# A minibinder interface with Alicyclobacillus TsaE

The target is the tRNA threonylcarbamoyladenosine biosynthesis protein TsaE from Alicyclobacillus.

Target sequence: MEAREWRVDDELAMKRLGERLGALLAPGDAVLLEGPMGAGKTTFAAGVGAGAGVAQPMTSPTYVLRQEHRGRFRVAHYDLYRLYADPERPETLDLESVWALGLDDDLAGGAILLIEWPGPLAEEMEAYLRIILRPEGRARTVRAEAFGMRPESILKEWTAS

Starting binder sequence: EEFTEEDERLFLRLAADAFRRRNGDDDDGDAEAFAYAERRNSSLTRRLKRRVLEKLLERERRQ

In silico complex, binder last:
Amino acid sequence: MEAREWRVDDELAMKRLGERLGALLAPGDAVLLEGPMGAGKTTFAAGVGAGAGVAQPMTSPTYVLRQEHRGRFRVAHYDLYRLYADPERPETLDLESVWALGLDDDLAGGAILLIEWPGPLAEEMEAYLRIILRPEGRARTVRAEAFGMRPESILKEWTAS
Amino acid sequence: EEFTEEDERLFLRLAADAFRRRNGDDDDGDAEAFAYAERRNSSLTRRLKRRVLEKLLERERRQ
């Protein structure tokens, strides 16, 4: 597992960081996005969408749970918050509802995955990029953890740029 | 539950085919489809690959 950390001082810097990541993504890549409400997940996700060539700003699909976008490739954006009985307890995620949203279709169909509030889904994957946003006063800390060869390559290129 | 070498070959072929259907049939798409299939094959646990393979097989049978 490779890891990197950034301190991000404002919303524009957060979006630009996401943009650099989005430019590196391809079908089969999965980004698992974690952090409390207010940590900047929506801003980071909008950056990722822009970097992947999505024309309209991506916003967290908190109520619809899943939204599909088209950039250079298909991007499937999930926000699983409402599928938890208790979001503070990751084991309370309703996995049957996750499958009903079509995650297995997106996995079969070549999408880039961006999943907010992923909970135990990481245990179903051998390769992914885990992004952890944490408030730090007025700033934010962004920690990236790469699991698998492809995600490690992405992280290396992301940090070099 | 077991995920055999035969299952893996089938997974790779069907994942590449599904990629082509969703992203068009241009001549350059074969390399991209194979690259995608390899990434998907290496990115999921055997349990999740079984699930995705069953989804891919369902789609083929409806043809």
């Amino acid at each position: 597992m490779e890891a990197r950390e950034w301190r991000v001082d404002d919303e524009l810097a957060m979006k630009r960081l996401g943009e650099r990541l989005g430019a590196l993504l391809a079908p089969g890549d999965a980004v698992l996005l974690e952090g409390p409400m207010g940590a900047g997940k929506t801003t980071f996700a909008a950056g990722v969408g822009a970097g992947a060539g999505v024309a309209q700003p991506m916003t967290s699909p908190t109520y619809v749970l899943r939204q599909e976008h088209r950039g250079r490739f298909r991007v499937a954006h999930y926000d699983l918050y409402r599928l938890y009985a208790d979001p503070e307890r990751p084991e309370t995620l309703d996995l049957e509802s996750v499958w009903a949203l079509g995650l297995d279709d997106d996995l079969a169909g070549g999408a880039i995955l961006l999943i907010e509030w992923p909970g135990p889904l990481a245990e179903e994957m051998e390769a992914y990029l885990r992004i952890i946003l944490r408030p730090e006063g007025r700033a934010r800390t962004v920690r990236a953890e790469a699991f698998g060869m492809r995600p490690e390559s992405i992280l290396k290129e992301w940090t070099a740029s | 539950e077991e995920f055999t070498e035969e299952d893996e070959r089938l997974f790779l072929r069907l994942a590449a085919d599904a990629f082509r259907r969703r992203n068009g049939d241009d001549d350059d798409g074969d390399a991209e489809a194979f690259a995608y299939a390899e990434r998907r094959n290496s990115s999921l646990t055997r349990r999740l690959k079984r699930r995705v393979l069953e989804k891919l097989l369902e789609r083929e049978r409806r043809q």

All structures and binding effects described here are computed predictions, not measurements.

## The central loop and the three helices

The first variant has lysine in place of the binder's Thr45, and it sharply lowers predicted affinity. Thr45, in the loop between helices 2 and 3, hydrogen-bonds to the backbone of target Glu124 and rests against Glu124, Met125 and Glu126. With lysine, the binder has no reliable modelled placement. A long, flexible side chain probably cannot reproduce threonine's close fit, and the starting design remains the incumbent.

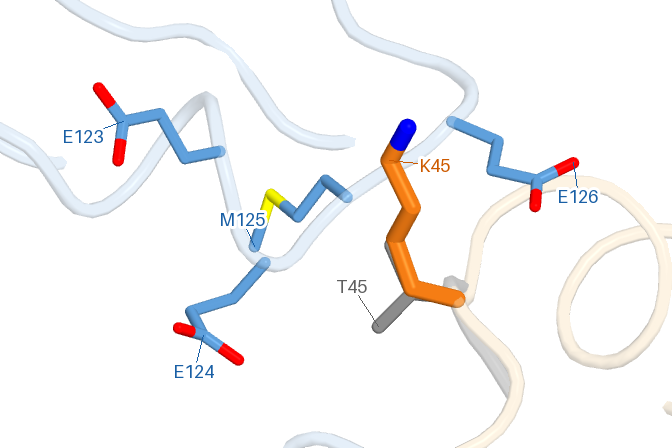
Lysine (orange) in place of binder Thr45 (gray), with target Glu123, Glu124, Met125 and Glu126 in blue. Throughout, dashed lines are the polar contacts of just the one model drawn; some don't hold up in repeat predictions, and the text doesn't count them.

When glycine goes in place of Arg51 on binder helix 3, predicted affinity falls steeply. The arginine lies against target Trp99 and forms a salt bridge with target Asp104. Glycine can supply neither interaction and tends to loosen helices, either of which could explain why the variant finds no convincing bound position.

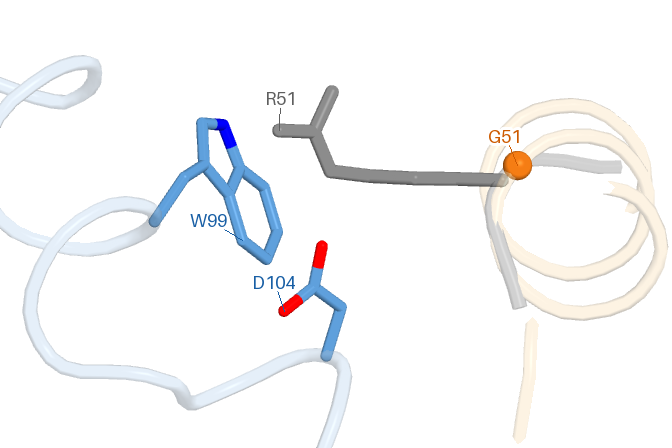
Glycine in place of Arg51, overlaid on the earlier pose beside target Trp99 and Asp104.

With methionine in place of Phe19 and alanine in place of Arg22, expected affinity drops far below the incumbent's. On binder helix 1, Phe19 touches target Pro27, while Arg22 meets target Arg74 and Gly109. Alanine removes a like-charge pairing with Arg74, but lost packing may outweigh that relief. The variant's placement is uncertain, and neither mutation can be blamed alone.

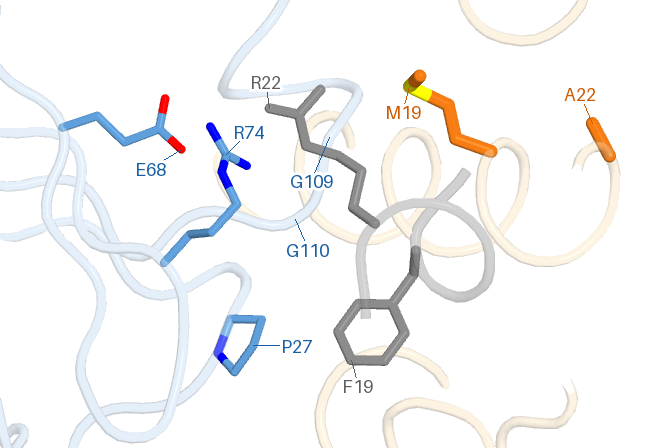
Methionine in place of Phe19 and alanine in place of Arg22, overlaid on the earlier pose near target Pro27, Arg74 and Gly109.

Carrying tryptophan in place of Ser43 and isoleucine in place of Lys55, the binder is predicted to underperform the incumbent. Ser43, at the end of helix 2, pairs its backbone with those of target Glu126 and Ala127. Lys55, on helix 3, lies against target Asp104 and forms a salt bridge with Asp105. No dependable complex emerges, perhaps because of added bulk at the first site, lost charge at the second, or both.

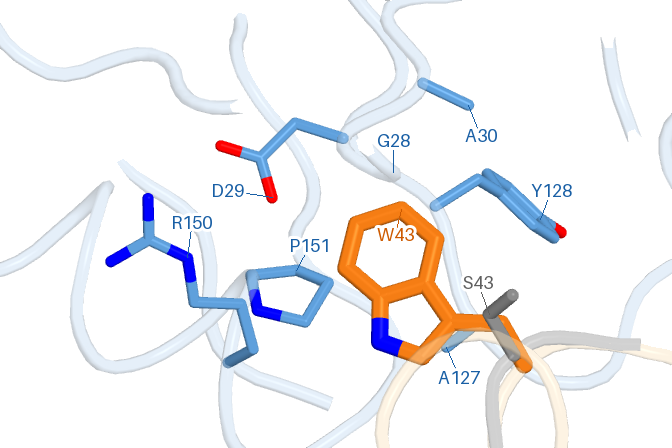
Tryptophan in place of Ser43, near target Gly28, Ala127, Tyr128 and Arg150.

For threonine in place of Ser43 with phenylalanine in place of Arg51, the predicted call is greatly reduced binding. Threonine adds a branch right beside the binder's backbone pairing. Phenylalanine could in principle lie on target Trp99, but it cannot form the salt bridge to Asp104. The modelled arrangement is too uncertain to show what either new residue does.

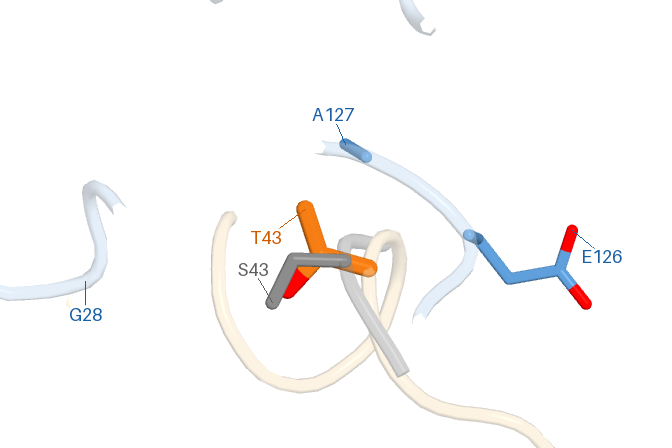
Threonine in place of Ser43, beside target Gly28, Glu126 and Ala127.

Here is what leucine in place of Phe19 and proline in place of Leu44 do to the binder: they lower predicted affinity by a wide margin. Leu44, in the central loop, only grazes target Leu107 and Glu124 through Glu126, but both its neighbours hydrogen-bond to the target's backbone. Proline may distort that stretch, and the other mutation removes the ring that meets target Pro27. No trustworthy pose results, and the two effects cannot be separated.

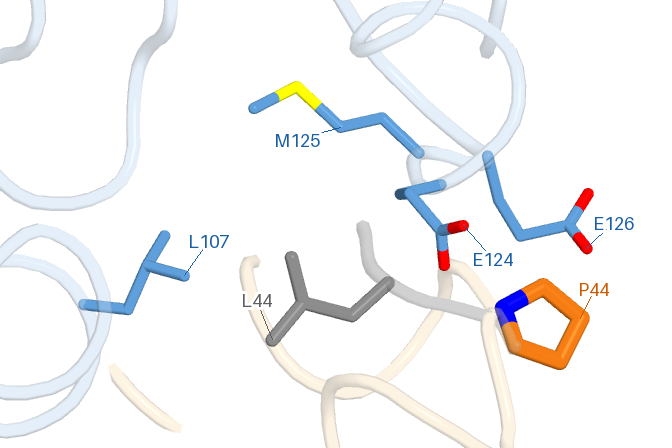
Proline in place of Leu44, overlaid on the earlier pose near target Leu107, Glu124, Met125 and Glu126.

When glycine goes in place of Ser43, predicted affinity rises. The backbone hydrogen bonds to target Glu126 and Ala127 persist, so they do not need the serine side chain. Binder Arg22 and Arg40 gain hydrogen bonds to the backbones of target Gly109 and Gly28, respectively, while binder Arg51 loses its packing against target Asp104 and binder Lys55 loses its salt bridge to target Asp105. Glycine's small size and backbone freedom may let the end of helix 2 settle more comfortably. This variant becomes the incumbent.

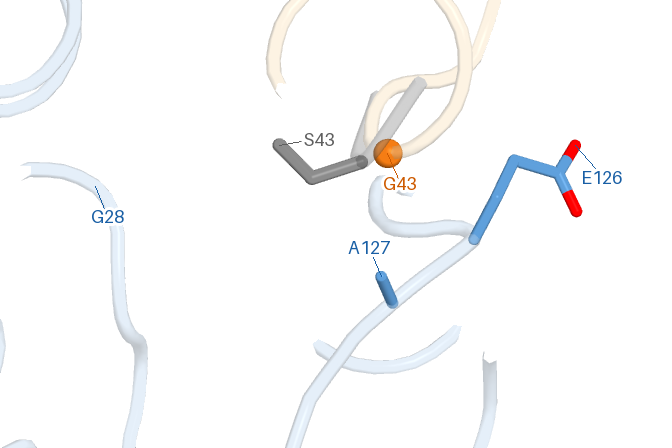
Glycine in place of Ser43, beside target Gly28, Glu126 and Ala127.

With threonine introduced in place of the new Gly43, computed affinity falls sharply. Where glycine pairs with target Glu126 and Ala127, threonine leaves the binder without a well-defined position. This time threonine is the only change, which suggests that its branched side chain is itself a poor fit here.

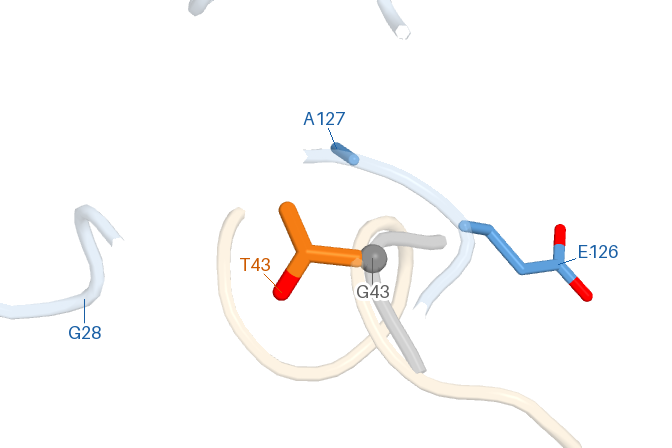
Threonine in place of Gly43, with target Gly28, Glu126 and Ala127.

## Around target Pro27, Gly28 and Leu107

A binder with valine in place of Leu44 is expected to bind less well than the incumbent. Valine still brushes target Glu124, Met125 and Glu126, but it no longer reaches Leu107. Binder Thr45 gains a hydrogen bond to target Glu124, and binder Arg22 gains contact with target Arg74, without making up the difference. Reach toward Leu107 may be what the shorter side chain lacks.

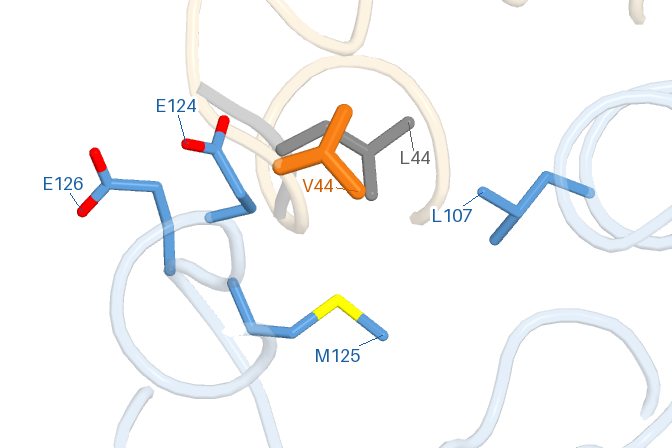
Valine in place of Leu44, near target Leu107, Glu124, Met125 and Glu126.

For threonine in place of Tyr36 on binder helix 2, the prediction is reduced binding. Both residues touch target Pro27 and Gly110, though threonine presumably covers them less fully than an aromatic ring. The surroundings also shift: binder Glu32 meets target Pro27 and Phe73, and binder Arg22 trades its hydrogen bond to target Gly109 for contact with Arg74.

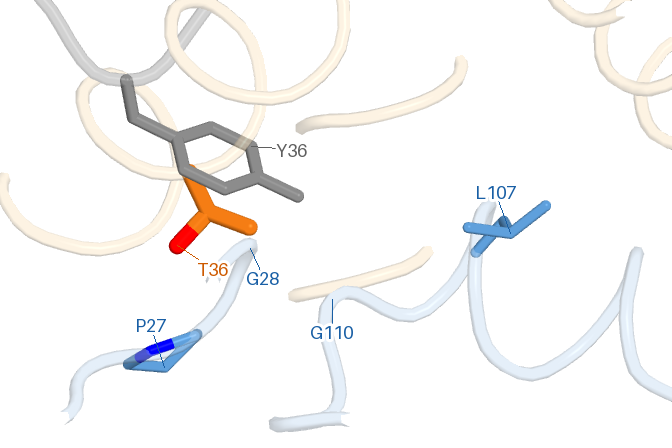
Threonine in place of Tyr36, near target Pro27, Gly28, Leu107 and Gly110.

Tyrosine in place of Leu48 greatly lowers the binder's predicted affinity. From helix 3, Leu48 nestles among target Trp99, Leu107 and Glu124, whereas the tyrosine variant has no credible docked arrangement. This largely hydrophobic site probably cannot accommodate a longer, rigid ring tipped with a hydroxyl.

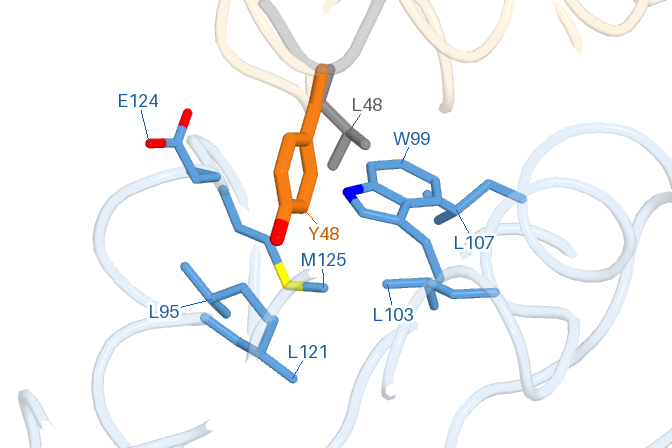
Tyrosine in place of Leu48, among target residues including Trp99, Leu103, Leu107 and Glu124.

When glycine goes in place of Arg40 on binder helix 2, modelled affinity falls. Arg40 rests on target Gly28 and hydrogen-bonds to the backbones of Gly28 and Leu107, while glycine makes no lasting contact. New packing of binder Arg22 and Leu44 against target Arg74 and Leu107, respectively, appears insufficient to replace that bridge.

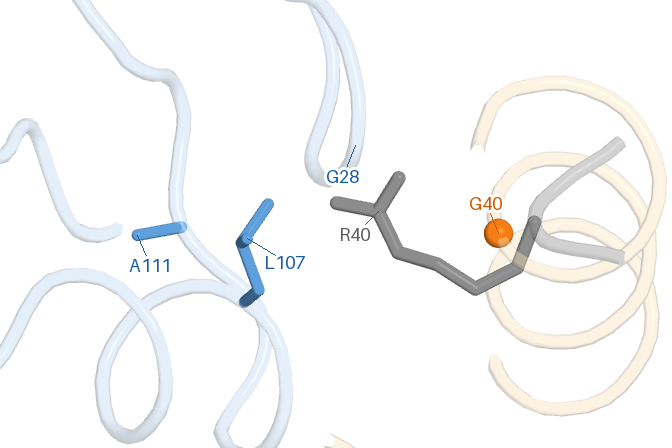
Glycine in place of Arg40, near target Gly28, Leu107 and Ala111.

## The backbone pairing and helix 3

With arginine in place of the binder's Gly43, predicted affinity drops steeply. The backbone pairing with target Glu126 and Ala127 gives way to an uncertain placement. Crowding or reduced backbone freedom could account for this, as with threonine, and the positive charge of nearby target Arg150 may add repulsion.

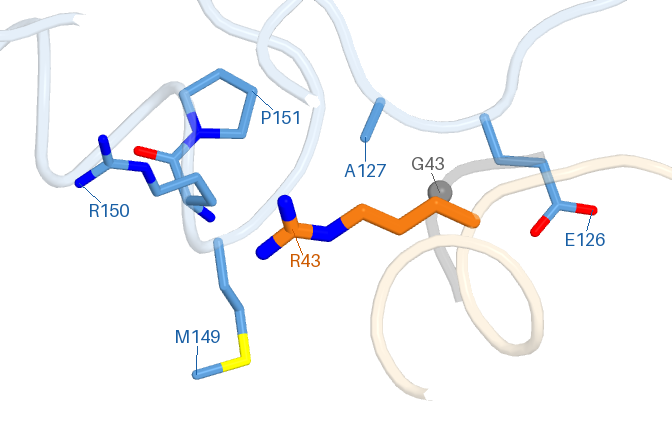
Arginine in place of Gly43, near target Glu126, Ala127 and Arg150.

As long as it carries arginine in place of Leu57, the binder is predicted to outbind the incumbent. Neither residue at this helix 3 position makes a persistent contact with the target, and the only gain is that binder Arg59 now leans on target Ala108. The contacts do little to explain the result, though a charged residue may suit a position outside the interface better than leucine. This variant, with Gly43 and Arg57, becomes the incumbent.

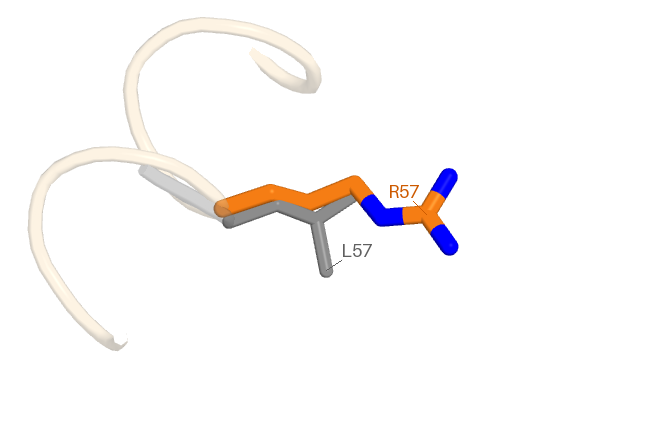
Arginine in place of Leu57, with no target residue close enough to be drawn.

For tryptophan in place of Tyr36 with alanine in place of Gly43, the predicted call is weaker binding. Binder residue 36 shifts its contact from target Pro27 to Gly110, and binder Arg59 loses touch with target Ala108. Alanine keeps the backbone bonds to target Glu126 and Ala127, so the pairing can survive a methyl group. Either mutation could be responsible for the loss.

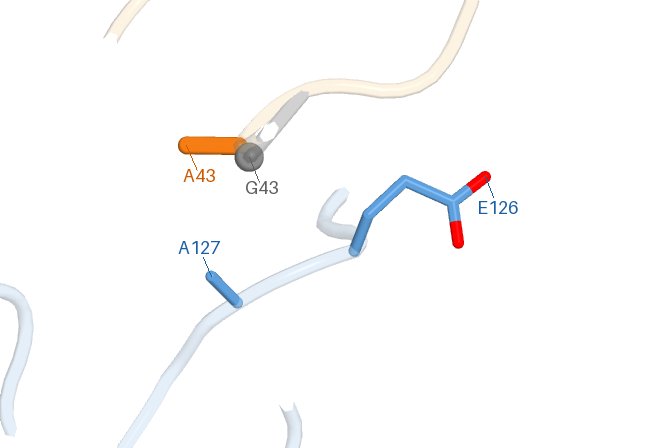
Alanine in place of Gly43, beside target Glu126 and Ala127.

Together, proline in place of Glu1 and methionine in place of Leu44 raise the binder's predicted affinity. Residue 1 has no stable target contact before or after. Met44 sits against target Leu107, which leucine only skims, and binder Thr45 gains a hydrogen bond to target Glu124 while losing contact with Met125. Methionine's longer, flexible chain is a plausible explanation that agrees with the valine result, but no variant isolates it. Both mutations pass into the new incumbent.

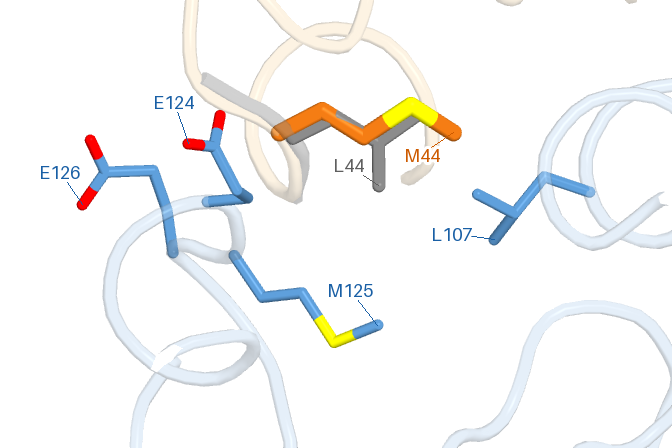
Methionine in place of Leu44, near target Leu107, Glu124, Met125 and Glu126.

## The rim of the interface

When the binder takes tyrosine in place of Asn23 and isoleucine in place of Glu32, predicted affinity falls a long way. Neither original residue holds a target contact in the incumbent, nor does the new Ile32 on helix 2. Tyr23, on helix 1, meets target Pro27 and Phe73 and hydrogen-bonds to the backbones of Arg74 and Gly110. Binder Phe19 and Tyr36 also gain contacts, but binder Arg22 loses its bond to target Gly109 and approaches the like-charged Arg74. That shift may contribute, although the contacts do not explain so large a loss.

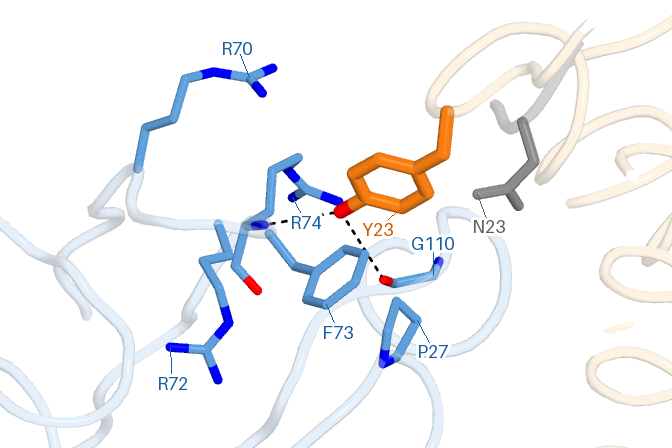
Tyrosine in place of Asn23, near target Pro27, Phe73, Arg74 and Gly110.

With arginine introduced in place of Leu56, computed affinity falls heavily. Unlike its neighbour at position 57, this helix 3 leucine faces the target, where it covers Ala108. The variant cannot be placed with confidence, probably because a long, charged side chain is a poor partner for alanine's methyl group.

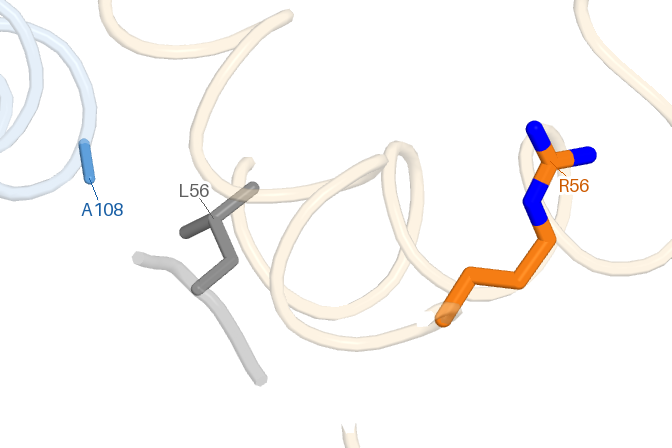
Arginine in place of Leu56, overlaid on the earlier pose beside target Ala108.

A binder with asparagine in place of Arg39 is predicted to track the incumbent closely. On helix 2, Arg39 lies against target Arg150 despite their shared charge, whereas asparagine makes no sustained contact. Lost packing and relieved repulsion may roughly cancel. The incumbent stays, keeping Arg39.

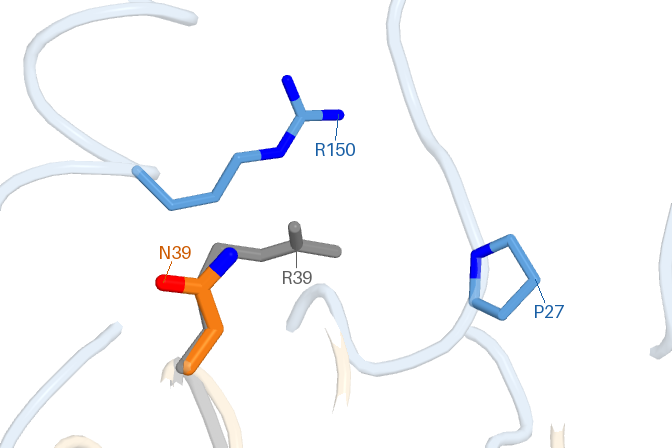
Asparagine in place of Arg39, near target Pro27 and Arg150.

## The whole interface

The best design has proline in place of Glu1, glycine in place of Ser43, methionine in place of Leu44 and arginine in place of Leu57. It is predicted to bind far better than the starting design, with a confidently modelled interface.

Final binder sequence: PEFTEEDERLFLRLAADAFRRRNGDDDDGDAEAFAYAERRNSGMTRRLKRRVLEKLRERERRQ

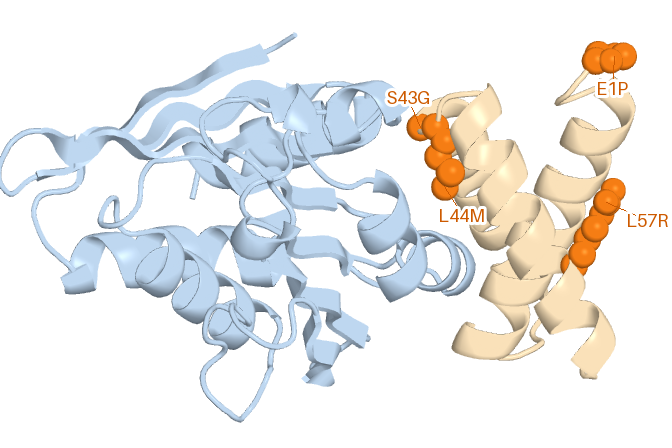
The final complex, with the target in pale blue, the binder in pale orange and side chains that differ from the start as orange spheres.

The predictions favor a binder that lays its backbone along target Glu124 to Ala127, with glycine at position 43 and threonine at 45. Beside that pairing, they favor aliphatic side chains over target Trp99, Leu107 and Ala108: binder Leu48, Leu56, the untested Val52 and probably Met44. Positive residues on helix 3 meet the target's acidic side chains, with binder Arg47, Arg51 and Arg59 forming salt bridges to Glu124, Asp104 and Asp105, although only Arg51 is probed by mutation. Helix 2 does best with Tyr36 against target Pro27 and Arg40 bonding to the target's backbone, while position 39 also accepts asparagine. Away from the contact face, arginine is preferred to leucine at 57.

The predictions argue against branched or bulky residues at binder position 43, a shorter branched residue at 44, lysine at 45, tyrosine at 48, arginine at 56, and removing the side chain of Arg40 or Arg51.